The target is a response regulator transcription factor from Saccharopolyspora.

Target sequence: MSTRVFLVDVPRLMREIIETAVARRPDVFIVGEAHDTNRVIDEIRRARADIVVLDVGPPGRPDALVPLLEQLPAMPLLLISQDGRAVFRCQPLGELSLPTLLRSLEQP

Starting minibinder: PSKKIRKLIRRIREMAKKAKTSYKKTIKRYFYLVLELFLGDDDDDDDEDDNKRMLELLQMVESELNQ

In silico complex, binder last:
């Protein structure tokens, strides 16, 4: 069982930190990285990524979040805030329906 | 960690106290992540590969704080 991690817009120092942290893990692999939204979806698919780590840039700066949500709706995302203080997991919940929406709202 | 690494950590701590910009505060956060990576594990032996990697990451931190 292994996890294939793709990095998007992750600053160089943070990438080095992540690479070092996973190097001793037999079950976690960084399978690619990208810093450009134009080809990121194709690269993620080609690498067979299981999860994408996305560094969220400052407001008003284009990022890959919207394309990722639109084109890879089943892909879990791990969002790192630009200041390095917070991490958020965006877990796909499947197709939108009223039961799915209500269950999600009832269990935050 | 080696004496060289300990001296570098002390130097970076002093530089990080002076971090005023949003960018340098972010680098300060990365510094503490690097310390967490290497200083808290149960590795009793001085692993040369770990010391080399720690030094590399700390030098990158120092370089970013010097800008």
């Amino acid at each position: 069982m292994s996890t294939r991690v793709f990095l998007v817009d992750v600053p160089r120092l943070m990438r080095e930190i992540i690479e070092t942290a996973v190097a001793r893990r037999p079950d976690v692999f960084i399978v690619g990285e990208a810093h450009d939204t134009n080809r990121v979806i194709d690269e993620i698919r080609r690498a067979r990524a299981d999860i994408v780590v996305l560094d969220v840039g400052p407001p008003g700066r284009p990022d890959a979040l919207v394309p990722l949500l639109e084109q890879l709706p089943a892909m879990p995302l791990l969002l790192i805030s630009q200041d390095g203080r917070a991490v958020f997991r965006c877990q796909p919940l499947g197709e939108l329906s009223l039961p799915t929406l209500l269950r999600s709202l009832e269990q935050p | 960690p080696s004496k060289k690494i300990r001296k570098l950590i002390r130097r970076i701590r002093e530089m990080a106290k002076k971090a005023k910009t949003s960018y340098k505060k972010t680098i300060k956060r990365y510094f503490y992540l690097v310390l967490e990576l290497f200083l808290g594990d149960d590795d009793d032996d001085d692993d040369e590969d770990d010391n080399k990697r720690m030094l590399e990451l700390l030098q990158m931190v120092e370089s970013e704080l010097n800008q």

All structures and effects that follow come from computation, and none was measured in an experiment.

## Step 1: Position 57

We began with Leu57Phe in the binder's third helix, and predicted binding was greatly reduced. The leucine had rested against target Glu16, while the ring also reached Leu13, Ile17 and Thr20. Elsewhere, though, binder Asp50 lost its salt bridge to target Arg24, Arg53 its hydrogen bond to the Glu16 backbone, and Met60 its contact with Arg12. The bulkier side chain probably displaced its neighbors. The starting design remained our reference, the best design so far.

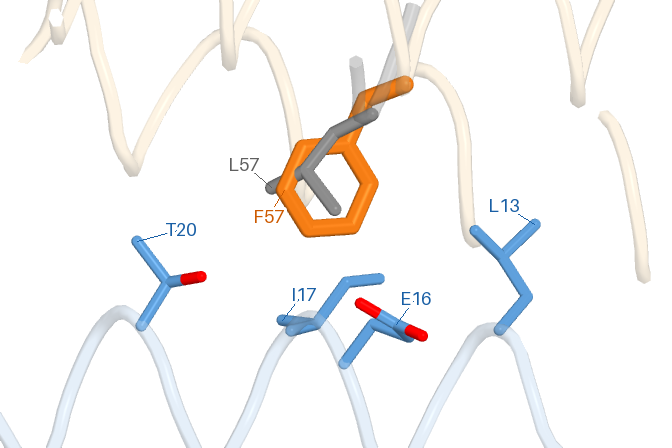
Leu57Phe beside target Leu13, Glu16, Ile17 and Thr20, with the old side chain gray, the new one orange and target residues blue. Dashes in these pictures mark polar contacts in a single prediction; the description keeps to bonds found in a majority of the models.

## Step 2: Position 41

Asp41Glu, in a binder loop, left predicted binding essentially unchanged. Neither acid made lasting contact with the target. Binder Ile27 picked up target Leu13 and the salt bridge from Asp50 to target Arg24 disappeared, with no net benefit, so the reference stood.

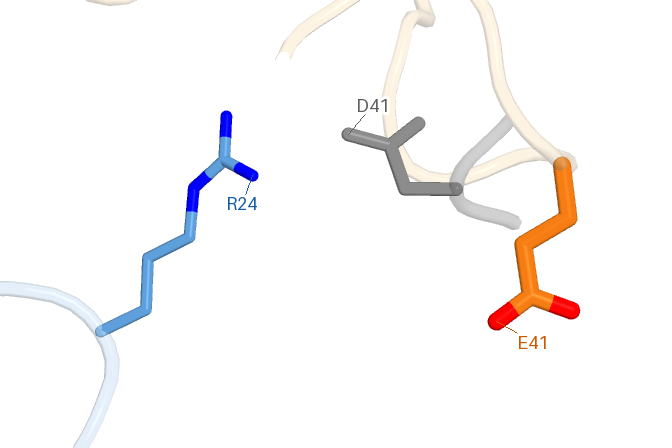
Asp41Glu, shown with target Arg24.

## Step 3: Positions 34 and 53

Next came Val34Trp in the second helix and Arg53Tyr in the third, together predicted to impair binding severely. Val34 had sat against target Ile17. Arg53 had formed a salt bridge with target Glu16 and hydrogen bonds to its backbone and to Thr20. The variant could not be placed reliably on the target. Crowding by tryptophan and loss of the positive charge were both plausible causes, and we kept neither replacement.

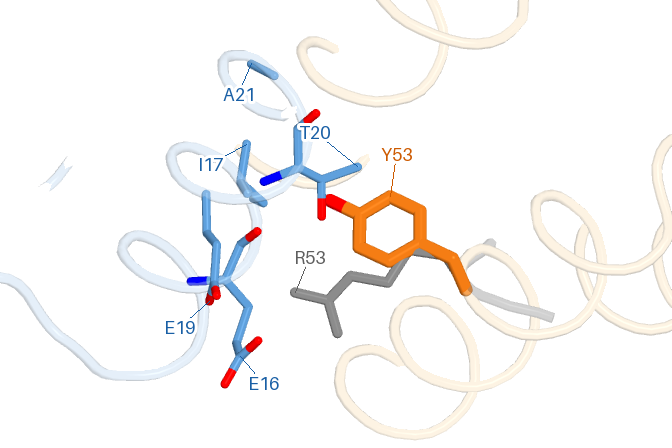
Arg53Tyr laid onto the earlier design's pose, near target Glu16, Ile17, Glu19, Thr20 and Ala21.

## Step 4: Positions 41 and 53

With Asp41Asn and Arg53Phe, predicted affinity decreased sharply. Again the model found no convincing arrangement of the complex. Since loop residue 41 had been out of contact, suspicion fell on position 53, where phenylalanine could supply neither the arginine's charge nor its hydrogen bonds. That remained an inference, as Arg53 was never replaced alone. The pair was discarded.

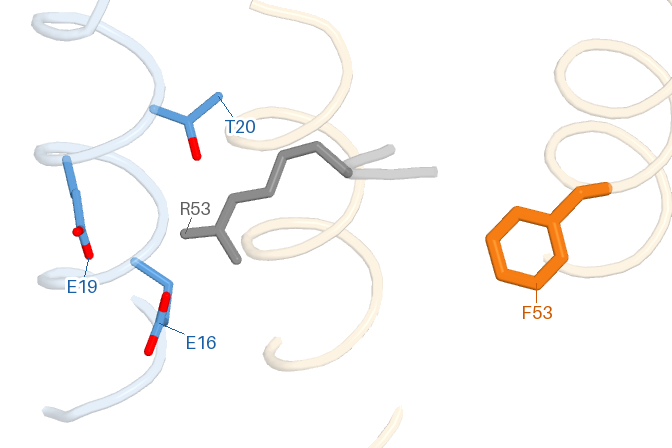
Arg53Phe overlaid on the earlier design's pose, with target Glu16, Glu19 and Thr20.

## Step 5: Positions 21 and 37

Thr21Asn in a loop and Leu37Ile in the second helix made little difference to predicted binding. Residue 21 stayed clear of the target. Leu37 had lain across target Ile17, Thr20 and Ala21; isoleucine retained only Ala21, but its backbone formed a hydrogen bond with Arg24. Perhaps the gain offset the losses. We stayed with the reference.

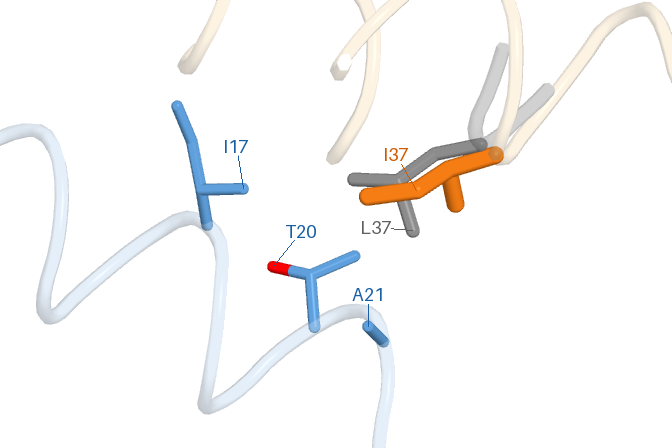
Leu37Ile next to target Ile17, Thr20 and Ala21.

## Step 6: Position 35

After Leu35Ile, also in the second helix, predicted affinity was about the same. Neither side chain engaged the target. Binder Arg29 gained a hydrogen bond to the backbone of target Gly84, evidently too little to matter here, and the replacement was not retained.

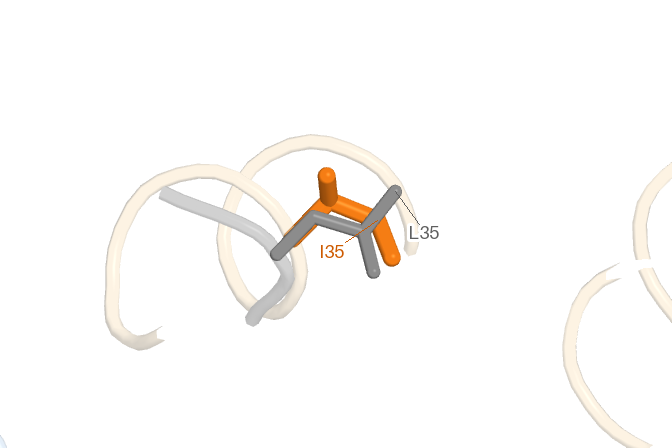
Leu35Ile, with no target residue close enough to draw.

## Step 7: Positions 30 and 37

Tyr30Phe with Leu37Val, both in the second helix, was computed to be unfavorable. Phenylalanine preserved the tyrosine's contacts with target Leu13, Met14 and Ile17. Valine, like isoleucine before it, kept Ala21, gave up Ile17 and Thr20, and bonded to Arg24 through its backbone. The cost could have come from the smaller side chain at 37 or the missing hydroxyl at 30. The reference did not change.

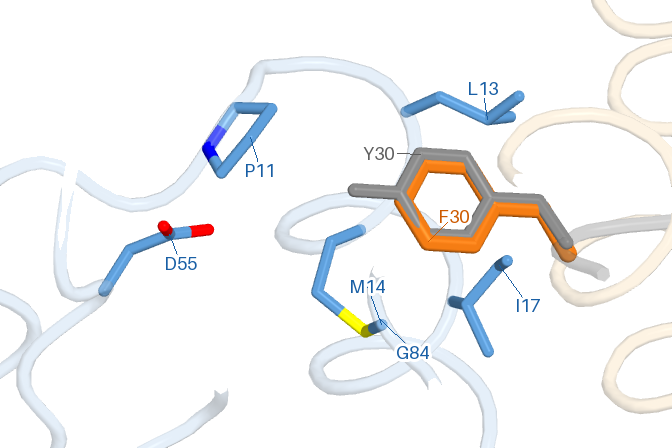
Tyr30Phe among target Pro11, Leu13, Met14, Ile17, Asp55 and Gly84.

## Step 8: Positions 23 and 34

The design carrying Tyr23His and Val34Ile, both in the second helix, was predicted to bind better. Residue 23 made no persistent target contact in either form. Isoleucine met target Ile17 just as valine had, and its extra carbon may have filled that hydrophobic contact more snugly, although we could not separate the two replacements.

Binder Arg29 also gained the hydrogen bond to the backbone of target Gly84. Meanwhile Val61 loosened from target Leu13 and Asp50 lost its salt bridge to Arg24, suggesting that neither contact was essential. This became the new reference.

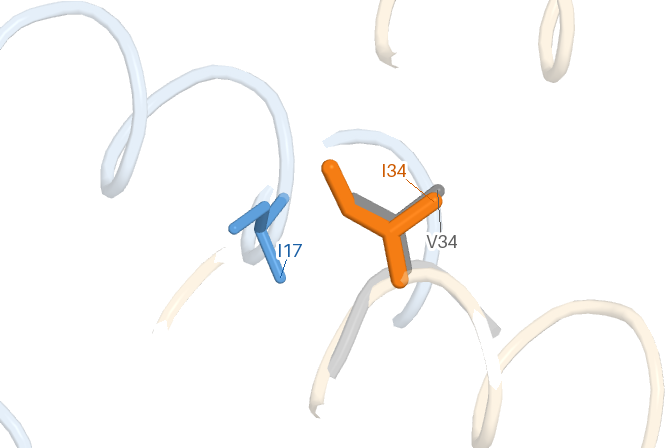
Val34Ile beside target Ile17.

## Step 9: Position 4

Lys4Ala, in the first helix, was predicted to impair binding. The lysine had been off the interface, but the binder now shifted, bringing Ala4 against target Thr20 and Leu8 against Glu16, Ile17 and Thr20. In exchange, binder Arg29 let go of target Gly84, and Phe38 of Thr20. The new contacts apparently did not repay those losses, so Lys4 stayed.

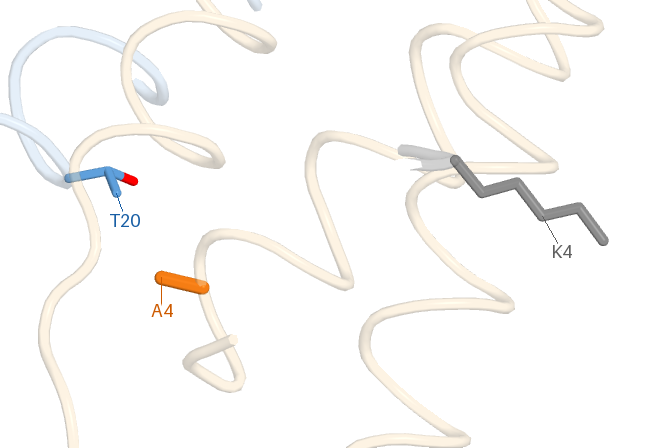
Lys4Ala near target Thr20, with the old binder laid onto the new pose.

## Step 10: Position 47

For Asp47Ala, predicted binding was virtually unchanged. This position in the binder's acidic loop had no stable target contact with or without its charge. We left the reference as it was.

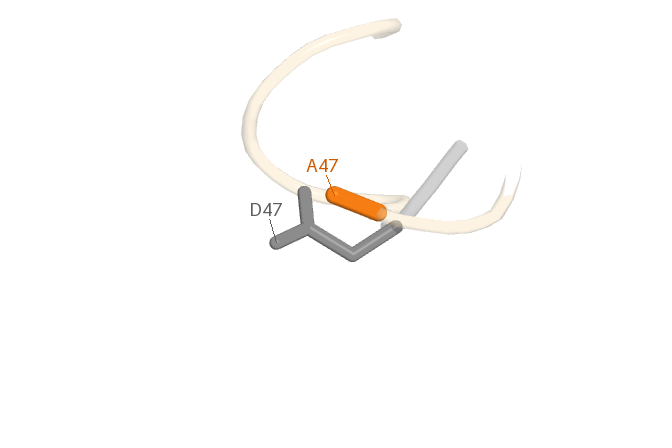
Asp47Ala, with no target residue near enough to show.

## Step 11: Positions 30 and 34

Tyr30Ile together with Ile34Trp was computed to be highly unfavorable. In the reference, Tyr30 covered target Leu13, Met14 and Ile17, and Ile34 adjoined Ile17. The variant yielded no trustworthy pose, as had happened with the earlier Trp34 design. That suggested limited room at 34, but removing the ring at 30 could have mattered just as much. Both were dropped.

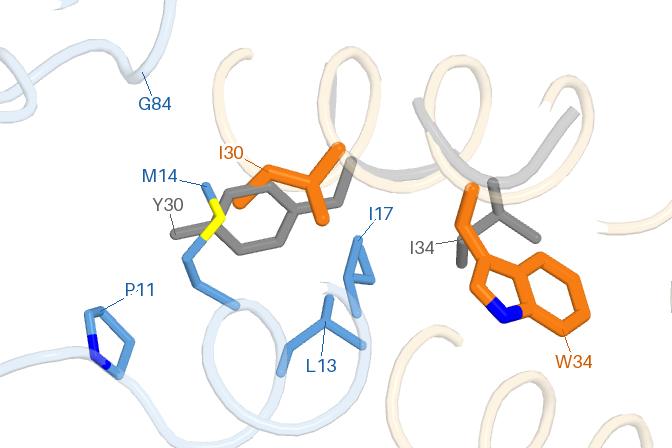
Tyr30Ile and Ile34Trp with target Pro11, Leu13, Met14, Ile17 and Gly84.

## Step 12: Positions 34 and 37

Predicted affinity fell steeply with Ile34Val and Leu37Ala. The restored valine still touched target Ile17. In this reference, Leu37 lay against target Thr20, Ala21 and Arg24; alanine lost all that packing and kept only the backbone hydrogen bond to Arg24. Lost hydrophobic coverage was a likely cause, though the reversal at 34 may have contributed. A new hydrogen bond from binder Thr26 to the backbone of target Asp83 did not compensate, and the reference held.

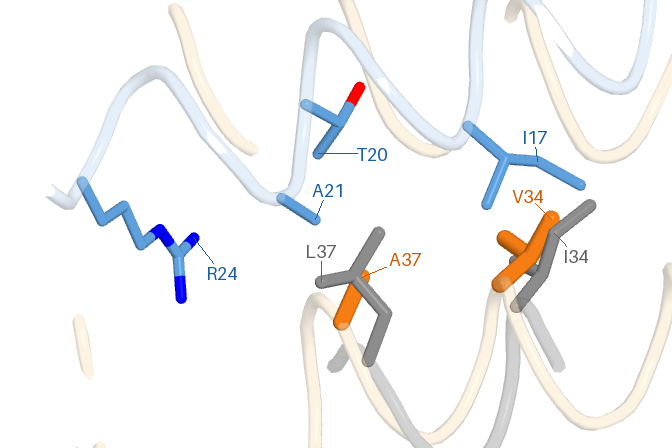
Leu37Ala and Ile34Val facing target Ile17, Thr20, Ala21 and Arg24.

## Step 13: Position 32

Tyr32Glu, in the second helix, was predicted to improve binding. The tyrosine had made no regular target contact, and the glutamate only grazed target Arg85. A negative charge there may have attracted that arginine, or eased its repulsion from binder Arg29. No salt bridge appeared, so the explanation remained tentative. We carried this design forward as the reference.

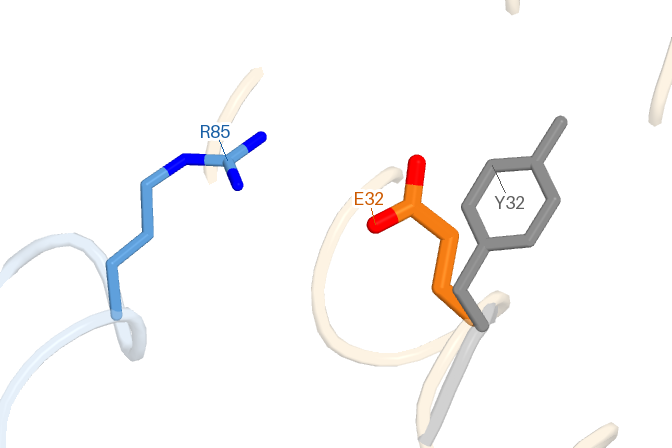
Tyr32Glu near target Arg85.

## Step 14: Position 7

Lys7Arg had no appreciable effect on predicted binding. It exchanged one positive side chain for another in the first helix, and neither settled against the target. We kept the lysine.

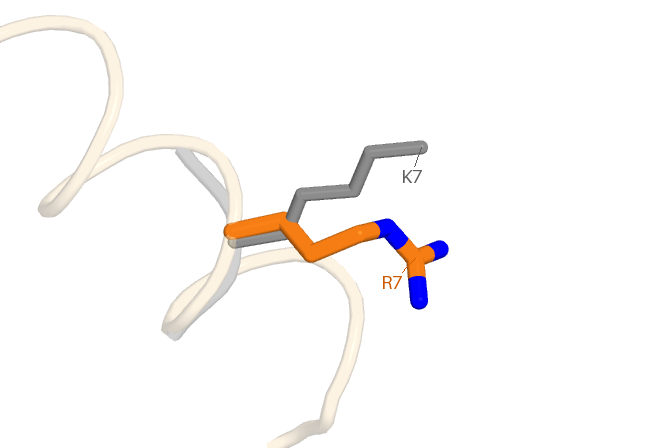
Lys7Arg, with no target residue within drawing range.

## Step 15: Positions 26 and 27

With Thr26Asn and Ile27Tyr in the second helix, the design was predicted to bind worse. Residue 26 traded packing against target Asp83 for a hydrogen bond to the Gln82 backbone, and residue 27 went from brushing Leu13 to resting on it. Binder Leu33 and Leu57 gained hydrophobic contacts too, while Met60 lost target Glu16. These changes did not clearly explain the decline, but they showed that added contacts need not help. The pair was set aside.

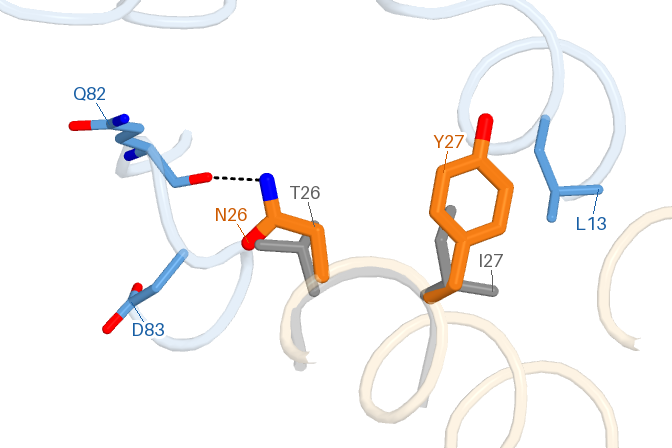
Thr26Asn and Ile27Tyr with target Leu13, Gln82 and Asp83.

## Step 16: Position 30

Tyr30Trp on its own reduced predicted binding drastically. Tryptophan touched the same target residues, Leu13, Met14 and Ile17, but binder Arg29 lost its hydrogen bond to the Gly84 backbone. The larger ring may have fitted poorly and disturbed its neighbor, or the tyrosine hydroxyl may have been missed. Tyr30 remained.

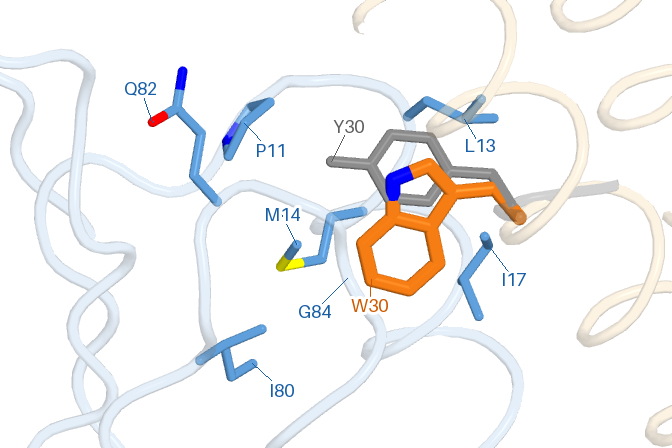
Tyr30Trp among target Pro11, Leu13, Met14, Ile17, Ile80, Gln82 and Gly84.

## Step 17: Positions 28 and 45

Lys28Arg in the second helix and Asp45Pro in the acidic loop were computed to be roughly neutral. Unlike the lysine, Arg28 came near the like charge of target Arg85, without an evident penalty. Residue 45 stayed off the interface. Neither replacement was adopted.

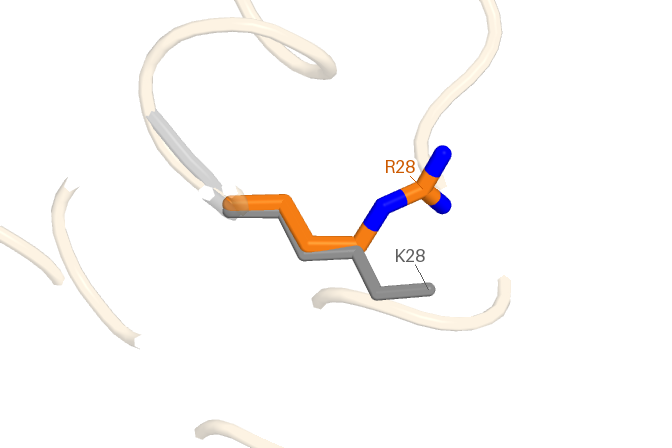
Lys28Arg, with no target residue close enough to be drawn.

## Step 18: Positions 9 and 46

Predicted binding was much the same after Ile9Leu in the first helix and Asp46Glu in the loop. Both replacements were conservative, and neither position engaged the target before or after. The reference stood.

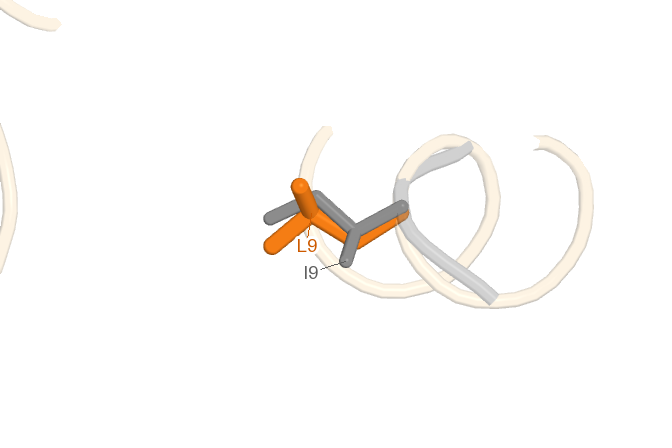
Ile9Leu, with no target residue nearby to display.

## Step 19: Positions 8 and 61

Leu8Gln in the first helix and Val61Ala in the third left predicted affinity about where it was. Residue 8 had no sustained target contact, and alanine skimmed target Leu13 much as valine had. These positions seemed to contribute little, and we retained the reference.

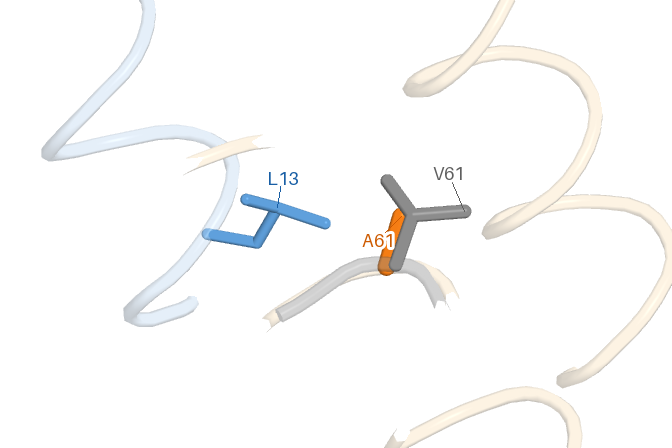
Val61Ala beside target Leu13.

## The resulting design

The best design was the one from step 13, carrying Tyr23His, Tyr32Glu and Val34Ile. It was predicted to bind far better than the starting design, with a confidently modelled interface.

Final minibinder: PSKKIRKLIRRIREMAKKAKTSHKKTIKRYFELILELFLGDDDDDDDEDDNKRMLELLQMVESELNQ

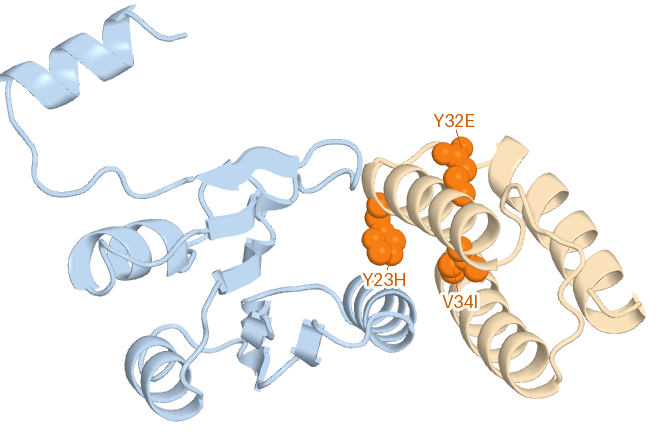
The whole final complex, with the target pale blue, the binder pale orange and side chains that differ from the start as orange spheres.

So what did this target want? The predictions favored close-fitting hydrophobic coverage of its helix at Leu13, Met14, Ile17, Thr20 and Ala21. The binder's second helix supplied that with tyrosine at 30, isoleucine at 34, leucine at 37 and the unvaried Phe38. Isoleucine appeared tolerable at 37. From the third helix, Leu57 and Met60 covered target Glu16, with Met60 also reaching Arg12 and Leu13.

Around that patch, the predictions favored complementary polar groups: arginine at binder position 53 for target Glu16 and Thr20, and glutamate at 32 near target Arg85. Binder Thr26 and Arg29 held the target loop from Asp83 to Arg85.

They argued against extra bulk, clearly so for Trp30 and Phe57. Paired replacements also cast doubt on Trp34, on aromatic rings at 53, and on shrinking residue 37 to valine or alanine. Replacements in the binder's loops and first helix offered no predicted gain, and Lys4Ala showed that even a residue outside the interface could shift the modelled pose for the worse.